The starting design is a nanobody of 126 residues, set against a nucleotidyltransferase from the Patescibacteria group, possibly just one domain of it. Every structure and outcome here is a computational prediction, and none comes from an assay.

Target sequence: MKRNPKLFIADIFESIELIEKHINGLTYNEFLKDITAQDAVIRRFEIIGEATKNVPDYIKQEHMQIPWKQMAGMRDMLTHEYFGIVTKRIWDTIKKDLPKLKKQIEKILEEFKIS

Starting binder: QVQLVESGGGLVQAGDSLRLSCAASGRTSSNYYVGWFRQALGKEREFVAVIDWSDGWTYYTDSVKGRFTISRDNAKNTVYLQMNSLKPEDTAVYYCARLEPEDDNGYYFGPLKTYWGQGTQVTVSS

Computed backbone of the complex, before any changes:
């Protein structure tokens, strides 16, 4: 049975929504102290990375504005030790990057509905 | 390219204060960090302090917490390290570093590229 690329795109979208849920209502200082929320977010980054590796190249080529390469290694890139700023980088990614990425992923899902 | 120029080092006595400056030139990005590192003779370079340029968030290594303050001046595109209550163990070459996303694709996540200044010597005598 051929893999359905919609499933991988949906996993990315769902994982972004779950990250938003995990940090909903938190300030950065609250997130810094909330190991459970941090672990949940990091797990979602890993799922996004694995799903991205399975997205077919033709989809990636049609959506080259999306940073597919960086997404494929998202957990490792965000948890790499850069002088004690790991948690701040995770927070900044959630607050500054994920809203734009979510919209771009949602557009791909809408394309599956049309076809 | 980013270029960093440190200044403000010198020879002082224990208990004195110094202020280091790190002036940056090059492209403007709102999603970067500026840090101070130091390297004592015969030791590896170690982290001292970092500031997130976008929102002013700061972080310090334990040995300088309460004595050193990192700050920024947006108008001068400059980061400062105010070093108070200096100790002989603070003697080192101090390096400014800028950490920014390697890919200028509008996303914050991804590998960071580090740009280093040339360093400024701080010597604290007893």
């Amino acid at each position: 049975m051929k893999r359905n690329p919609k499933l991988f795109i949906a996993d990315i979208f769902e994982s972004i929504e779950l990250i938003e849920k995990h940090i909903n209502g938190l300030t950065y200082n609250e997130f810094l102290k909330d190991i459970t929320a941090q672990d949940a977010v990091i797990r979602r980054f890993e799922i996004i990375g694995e799903a991205t590796k399975n997205v077919p190249d033709y989809i990636k080529q049609e959506h080259m504005q999306i940073p597919w390469k960086q997404m494929a290694g998202m957990r490792d890139m965000l948890t790499h030790e850069y002088f004690g700023i790991v948690t701040k980088r995770i927070w900044d990614t959630i607050k500054k990057d994920l809203p734009k990425l979510k919209k771009q992923i949602e557009k791909i899902l809408e394309e599956f509905k049309i076809s | 390219q980013v270029q960093l120029v440190e200044s403000g080092g010198g020879l002082v006595q224990a208990g004195d204060s110094l202020r280091l400056s790190c002036a940056a030139s090059g492209r403007t990005s709102s999603n970067y960090y500026v840090g101070w590192f130091r390297q004592a003779l015969g030791k590896e370079r170690e982290f001292v302090a970092v500031i997130d340029w976008s929102d002013g968030w700061t972080y310090y290594t334990d040995s300088v917490k309460g004595r050193f303050t990192i700050s920024r001046d947006n108008a001068k595109n400059t980061v400062y390290l105010q070093m108070n209550s200096l100790k002989p163990e603070d003697t080192a070459v101090y390096y400014c570093a800028r950490l920014e996303p390697e890919d200028d694709n509008g996303y914050y996540f991804g590998p960071l590229k580090t740009y280093w200044g040339q360093g400024t010597q701080v010597t604290v005598s007893s």

Numbering runs sequentially along each chain and follows no antibody scheme. The binder's CDR3 lies across a largely helical surface, touching target residues from P67 to Q104. Its CDR2 sits near the target's G84, I85 and K88, while Y33 in CDR1 rests on the target's I85 and R89. Each mutant carries one binder edit and is compared with the reference, the best design so far.

Problem: Could D103N give the binder a tighter predicted hold on the target?

Solution: No, the predicted hold stays similar. In CDR3, asparagine hydrogen-bonds to the target's Q70 just as aspartate does, and the binder's N105 also reaches Q70. A neutral amide can partner either side chain, so the charge seems dispensable. The starting design remains the reference.

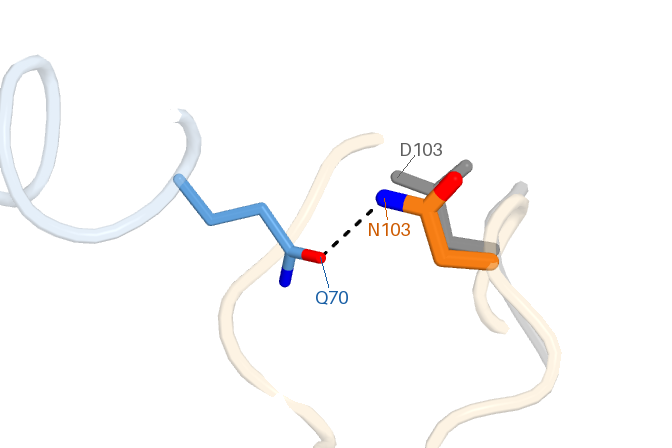
D103N beside the target's Q70, with the old side chain gray, the new one orange and target residues blue. Dashes in these pictures mark polar contacts in a single prediction; the text counts only contacts that most of the models share.

Problem: How does G110W fare against the target compared with the reference?

Solution: It is predicted to fare worse and is dropped. This CDR3 position keeps its backbone hydrogen bond to the target's R89, and the new ring packs on P67 and Q70. However, the binder's D103 and Y107 lose their hydrogen bonds to the target's Q70 and Q104. The added bulk may displace neighboring parts of the loop.

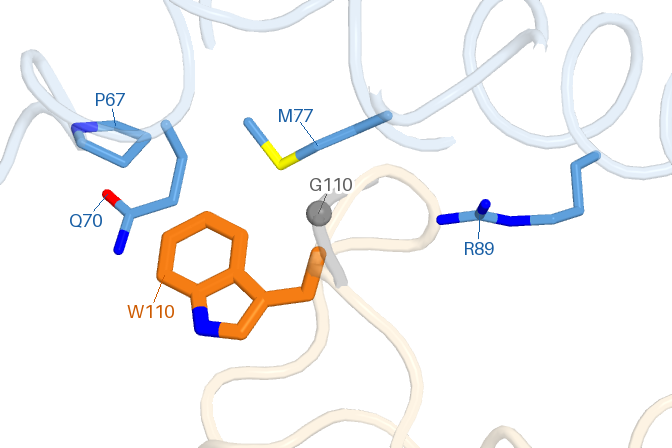
G110W with the target's P67, Q70, M77 and R89.

Problem: Is Y108V worth synthesizing if the goal is tighter binding?

Solution: Probably not; predicted binding looks unchanged, so the reference stands. Valine gives up tyrosine's packing on the target's D97 but still touches D92, and the backbone hydrogen bonds to R89 and D97 survive. This CDR3 position apparently does much of its work through the main chain.

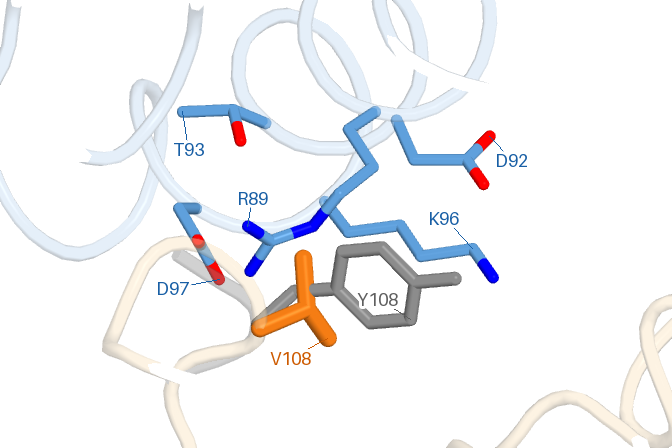
Y108V with the target's R89, D92, T93, K96 and D97.

Problem: Can Y107W out-bind the reference?

Solution: Yes, it is predicted to, and it becomes the new reference. Tryptophan keeps this CDR3 position's packing on the target's P67, D97 and K100, and trades a hydrogen bond to Q104 for contact with L101. The broader ring probably covers this partly nonpolar patch better. Nearby, the binder's F109 gains contact with the target's M77, and N105 replaces D103 as the partner of the target's Q70.

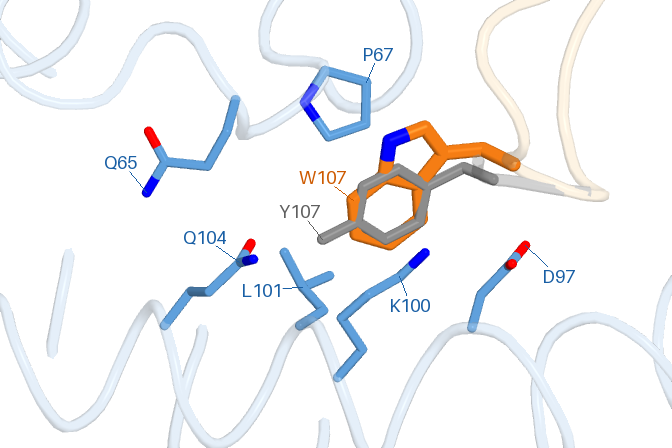
Y107W with the target's Q65, P67, D97, K100, L101 and Q104.

Problem: Could Y108H tighten the binder's predicted hold?

Solution: Yes, a tighter hold is predicted, and the reference now carries both Y107W and Y108H. In the previous reference, tyrosine packs on the target's D92, K96 and D97 and hydrogen-bonds to K96. Histidine keeps the packing, switches its side-chain bond to D97 and restores a backbone bond to R89, although the binder's F109 loses its backbone bond to D97. A compact ring that donates a hydrogen bond plausibly suits this aspartate, offering something valine cannot.

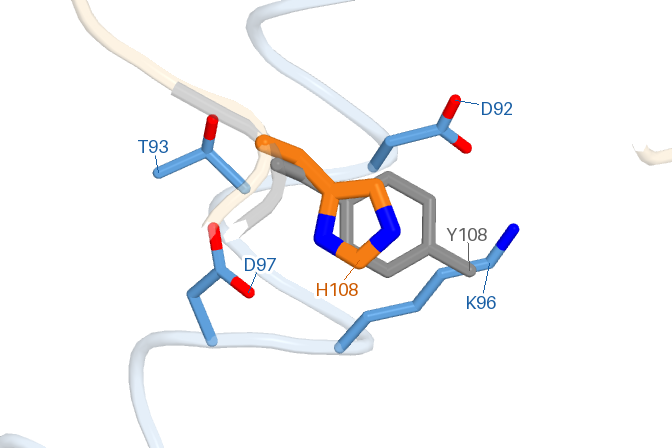
Y108H with the target's D92, T93, K96 and D97.

Problem: How does F109M compare with the reference?

Solution: It fares far worse in the prediction and is discarded. Phenylalanine reaches from CDR3 to the target's P67, Q70, M71, M74, M77, T93 and D97. Methionine retains only M74 and T93 of these, shifts toward R89 and I90, and moves its backbone hydrogen bond from Q70 to T93. A flexible chain seems a poor substitute for a broad, flat ring in this methionine-rich pocket.

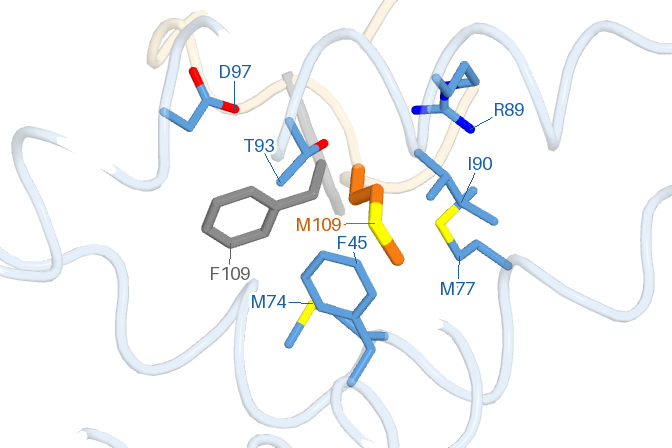
F109M with the target's F45, M74, M77, R89, I90, T93 and D97.

Problem: Would N105Q be worth making for tighter binding?

Solution: Probably not; computed binding is about the same, and the edit is left behind. Asparagine in CDR3 hydrogen-bonds to the target's Q70, whereas the longer glutamine only grazes it. The binder's D103 takes over that bond, which may offset the loss.

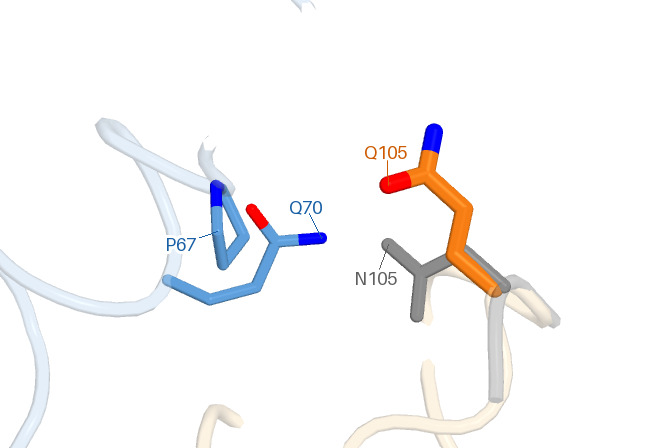
N105Q with the target's P67 and Q70.

Problem: Can A97Y out-bind the reference?

Solution: No, the prediction is a tie, and alanine stays. At the base of CDR3, the binder's A97 makes no lasting contact with the target. Tyrosine reaches the target's F83, but the binder's Y59 lets go of that same ring, so one aromatic contact may simply replace another.

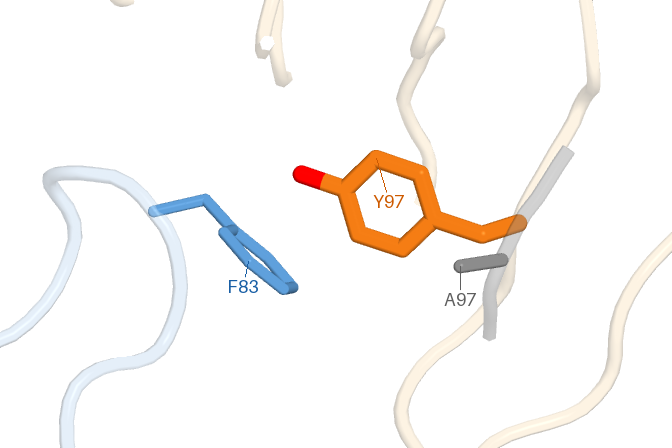
A97Y beside the target's F83.

Problem: Could F109P give the binder a firmer grip?

Solution: No, a much looser grip is predicted, and phenylalanine stays. Proline touches the target's M74, M77 and T93 but loses P67, Q70, M71 and D97, along with the backbone hydrogen bond to Q70. Proline is small and has no backbone NH. Like methionine, it probably cannot fill the space that the aromatic ring occupies.

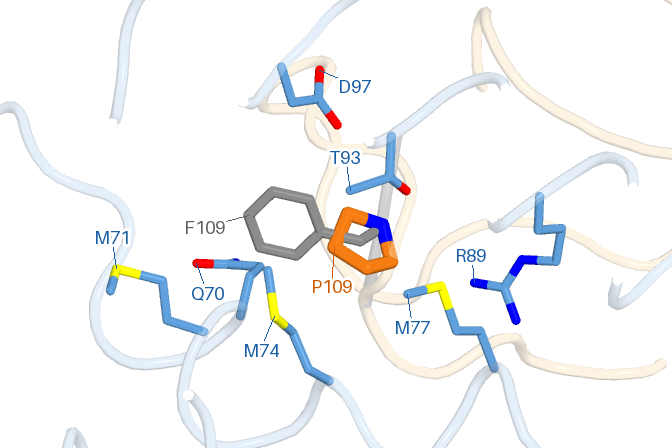
F109P with the target's Q70, M71, M74, M77, R89, T93 and D97.

Problem: How does W57I fare next to the reference?

Solution: It is predicted to fare far worse and is set aside. Both residues pack from CDR2 on the target's K88. Elsewhere, the binder's Y59 leaves the target's F83, and its T114 gains a hydrogen bond to the target's Y82. These changes hardly explain so large a drop, though tryptophan's flat face may support lysine's long chain better than isoleucine can.

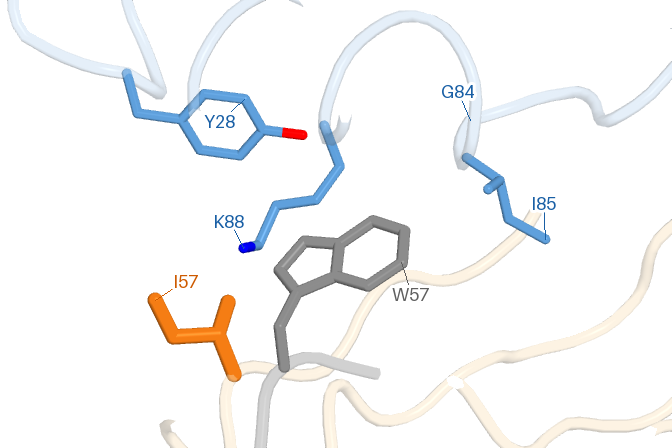
W57I with the target's Y28, G84, I85 and K88.

Problem: Is D52N worth synthesizing in pursuit of tighter binding?

Solution: Probably not; binding is expected to be unchanged, and the reference stands. Aspartate in CDR2 forms a salt bridge with the target's K88 but also lies near the negative D92. Neutral asparagine makes little contact with either. Losing an attraction and a repulsion together may roughly cancel out.

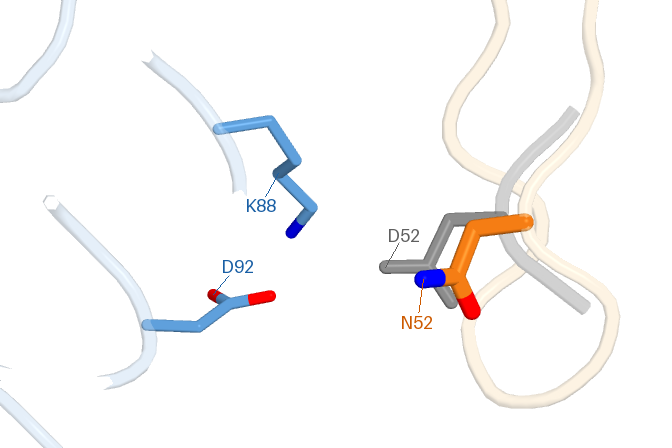
D52N with the target's K88 and D92.

Problem: Can L112W bind more tightly than the reference?

Solution: No, it is predicted to fall far short, so leucine stays. Both side chains pack from CDR3 on the target's R89. The binder's Y33 and L99 gain contacts with the target's D92 and I85 respectively, while its Y59 loses the target's F83. The contacts do not account for the result; perhaps the large ring fits poorly where leucine sits comfortably.

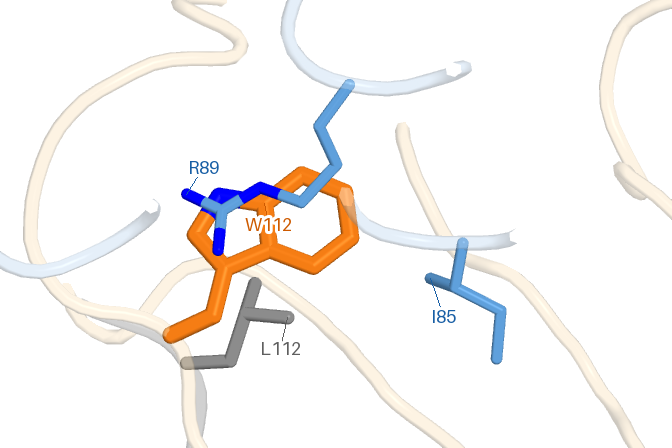
L112W with the target's I85 and R89.

Problem: Could Y59K strengthen the binder's hold on the target?

Solution: No, the modelled hold stays similar, and the edit is not kept. Tyrosine in CDR2 rests on the target's loop residues F83 and G84, while lysine instead hydrogen-bonds to the G84 backbone. Some CDR3 contacts also shift. This loop seems to accept either packing or a polar partner.

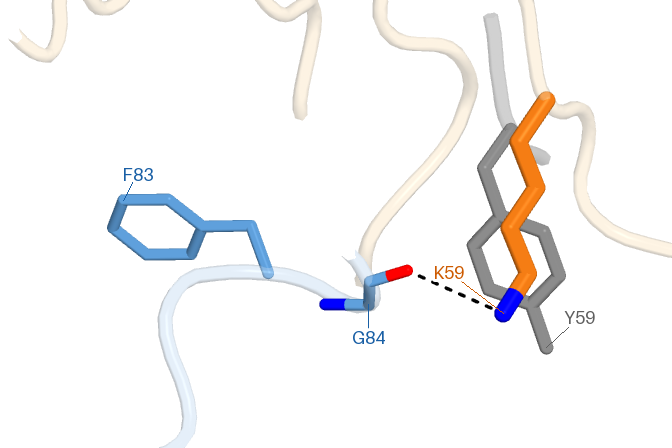
Y59K with the target's F83 and G84.

Problem: Briefly, how does W57E fare against the reference?

Solution: It fares far worse by prediction and is discarded. Glutamate loses tryptophan's packing on the target's K88 and places a negative charge near D92. The binder settles differently: its D55 loses the salt bridge to the target's K88, and its Y33 leaves the target's I85 and R89. Repulsion may contribute, but uncharged isoleucine also does badly, which points to the missing ring as a shared cause.

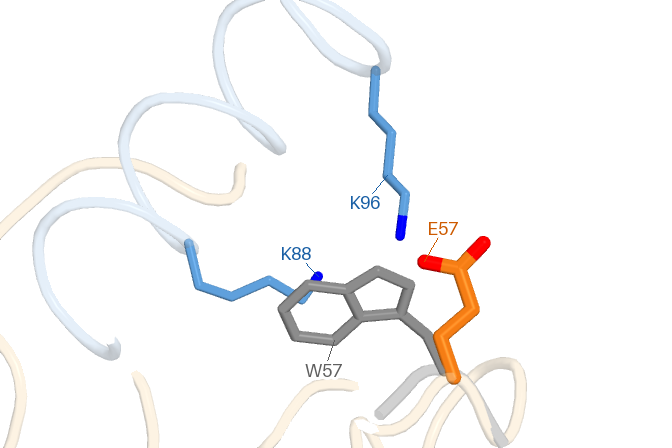
W57E with the target's K88 and K96, the old binder laid onto the new pose.

Problem: Is L112K worth synthesizing if tighter binding is the aim?

Solution: No, it is predicted to bind far worse, and the reference is unchanged. Leucine packs on the target's R89, but the mutant has no reliable modelled placement, so its contacts cannot be read. A positive charge beside arginine could be unfavorable. Together with L112W, the result suggests a need for a medium-sized nonpolar side chain.

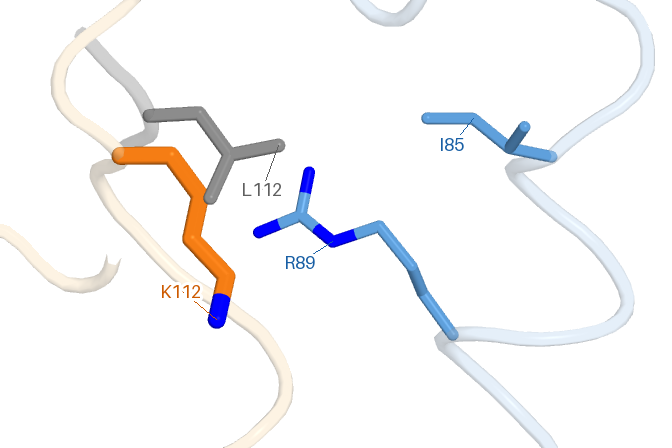
L112K with the target's I85 and R89.

The best design overall carries Y107W and Y108H. It is predicted to bind far better than the starting design, and its interface is modelled with confidence.

Final binder: QVQLVESGGGLVQAGDSLRLSCAASGRTSSNYYVGWFRQALGKEREFVAVIDWSDGWTYYTDSVKGRFTISRDNAKNTVYLQMNSLKPEDTAVYYCARLEPEDDNGWHFGPLKTYWGQGTQVTVSS

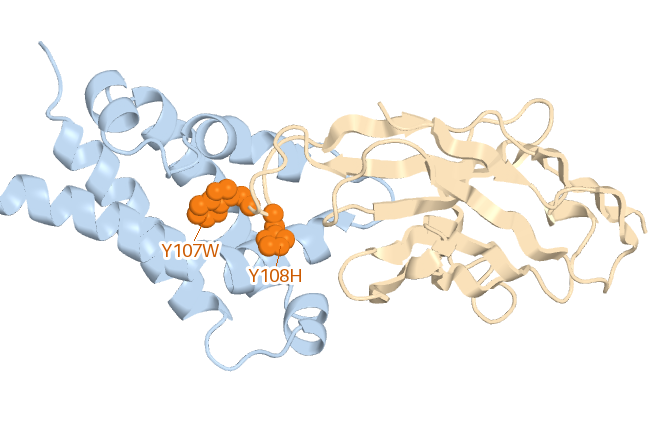
The whole final complex, with the target pale blue, the binder pale orange and side chains that differ from the start as orange spheres.

The predictions favor a binder anchored by a run of rings in CDR3. Position 107 benefits from a broad tryptophan reaching the target's L101, position 108 from a histidine that hydrogen-bonds to the target's D97, and position 109 needs phenylalanine's reach among the target's M71, M74 and M77. Glycine at 110 and leucine at 112 are favored beside the target's R89, as is tryptophan at CDR2 position 57 against the target's K88.

Binder positions 52, 59, 97, 103 and 105 tolerate the edits tried, with no predicted gain. The predictions argue against giving up the rings at 57 or 109, adding tryptophan's bulk at 110 or 112, and placing like charges near the target's D92 or R89 through positions 57 and 112.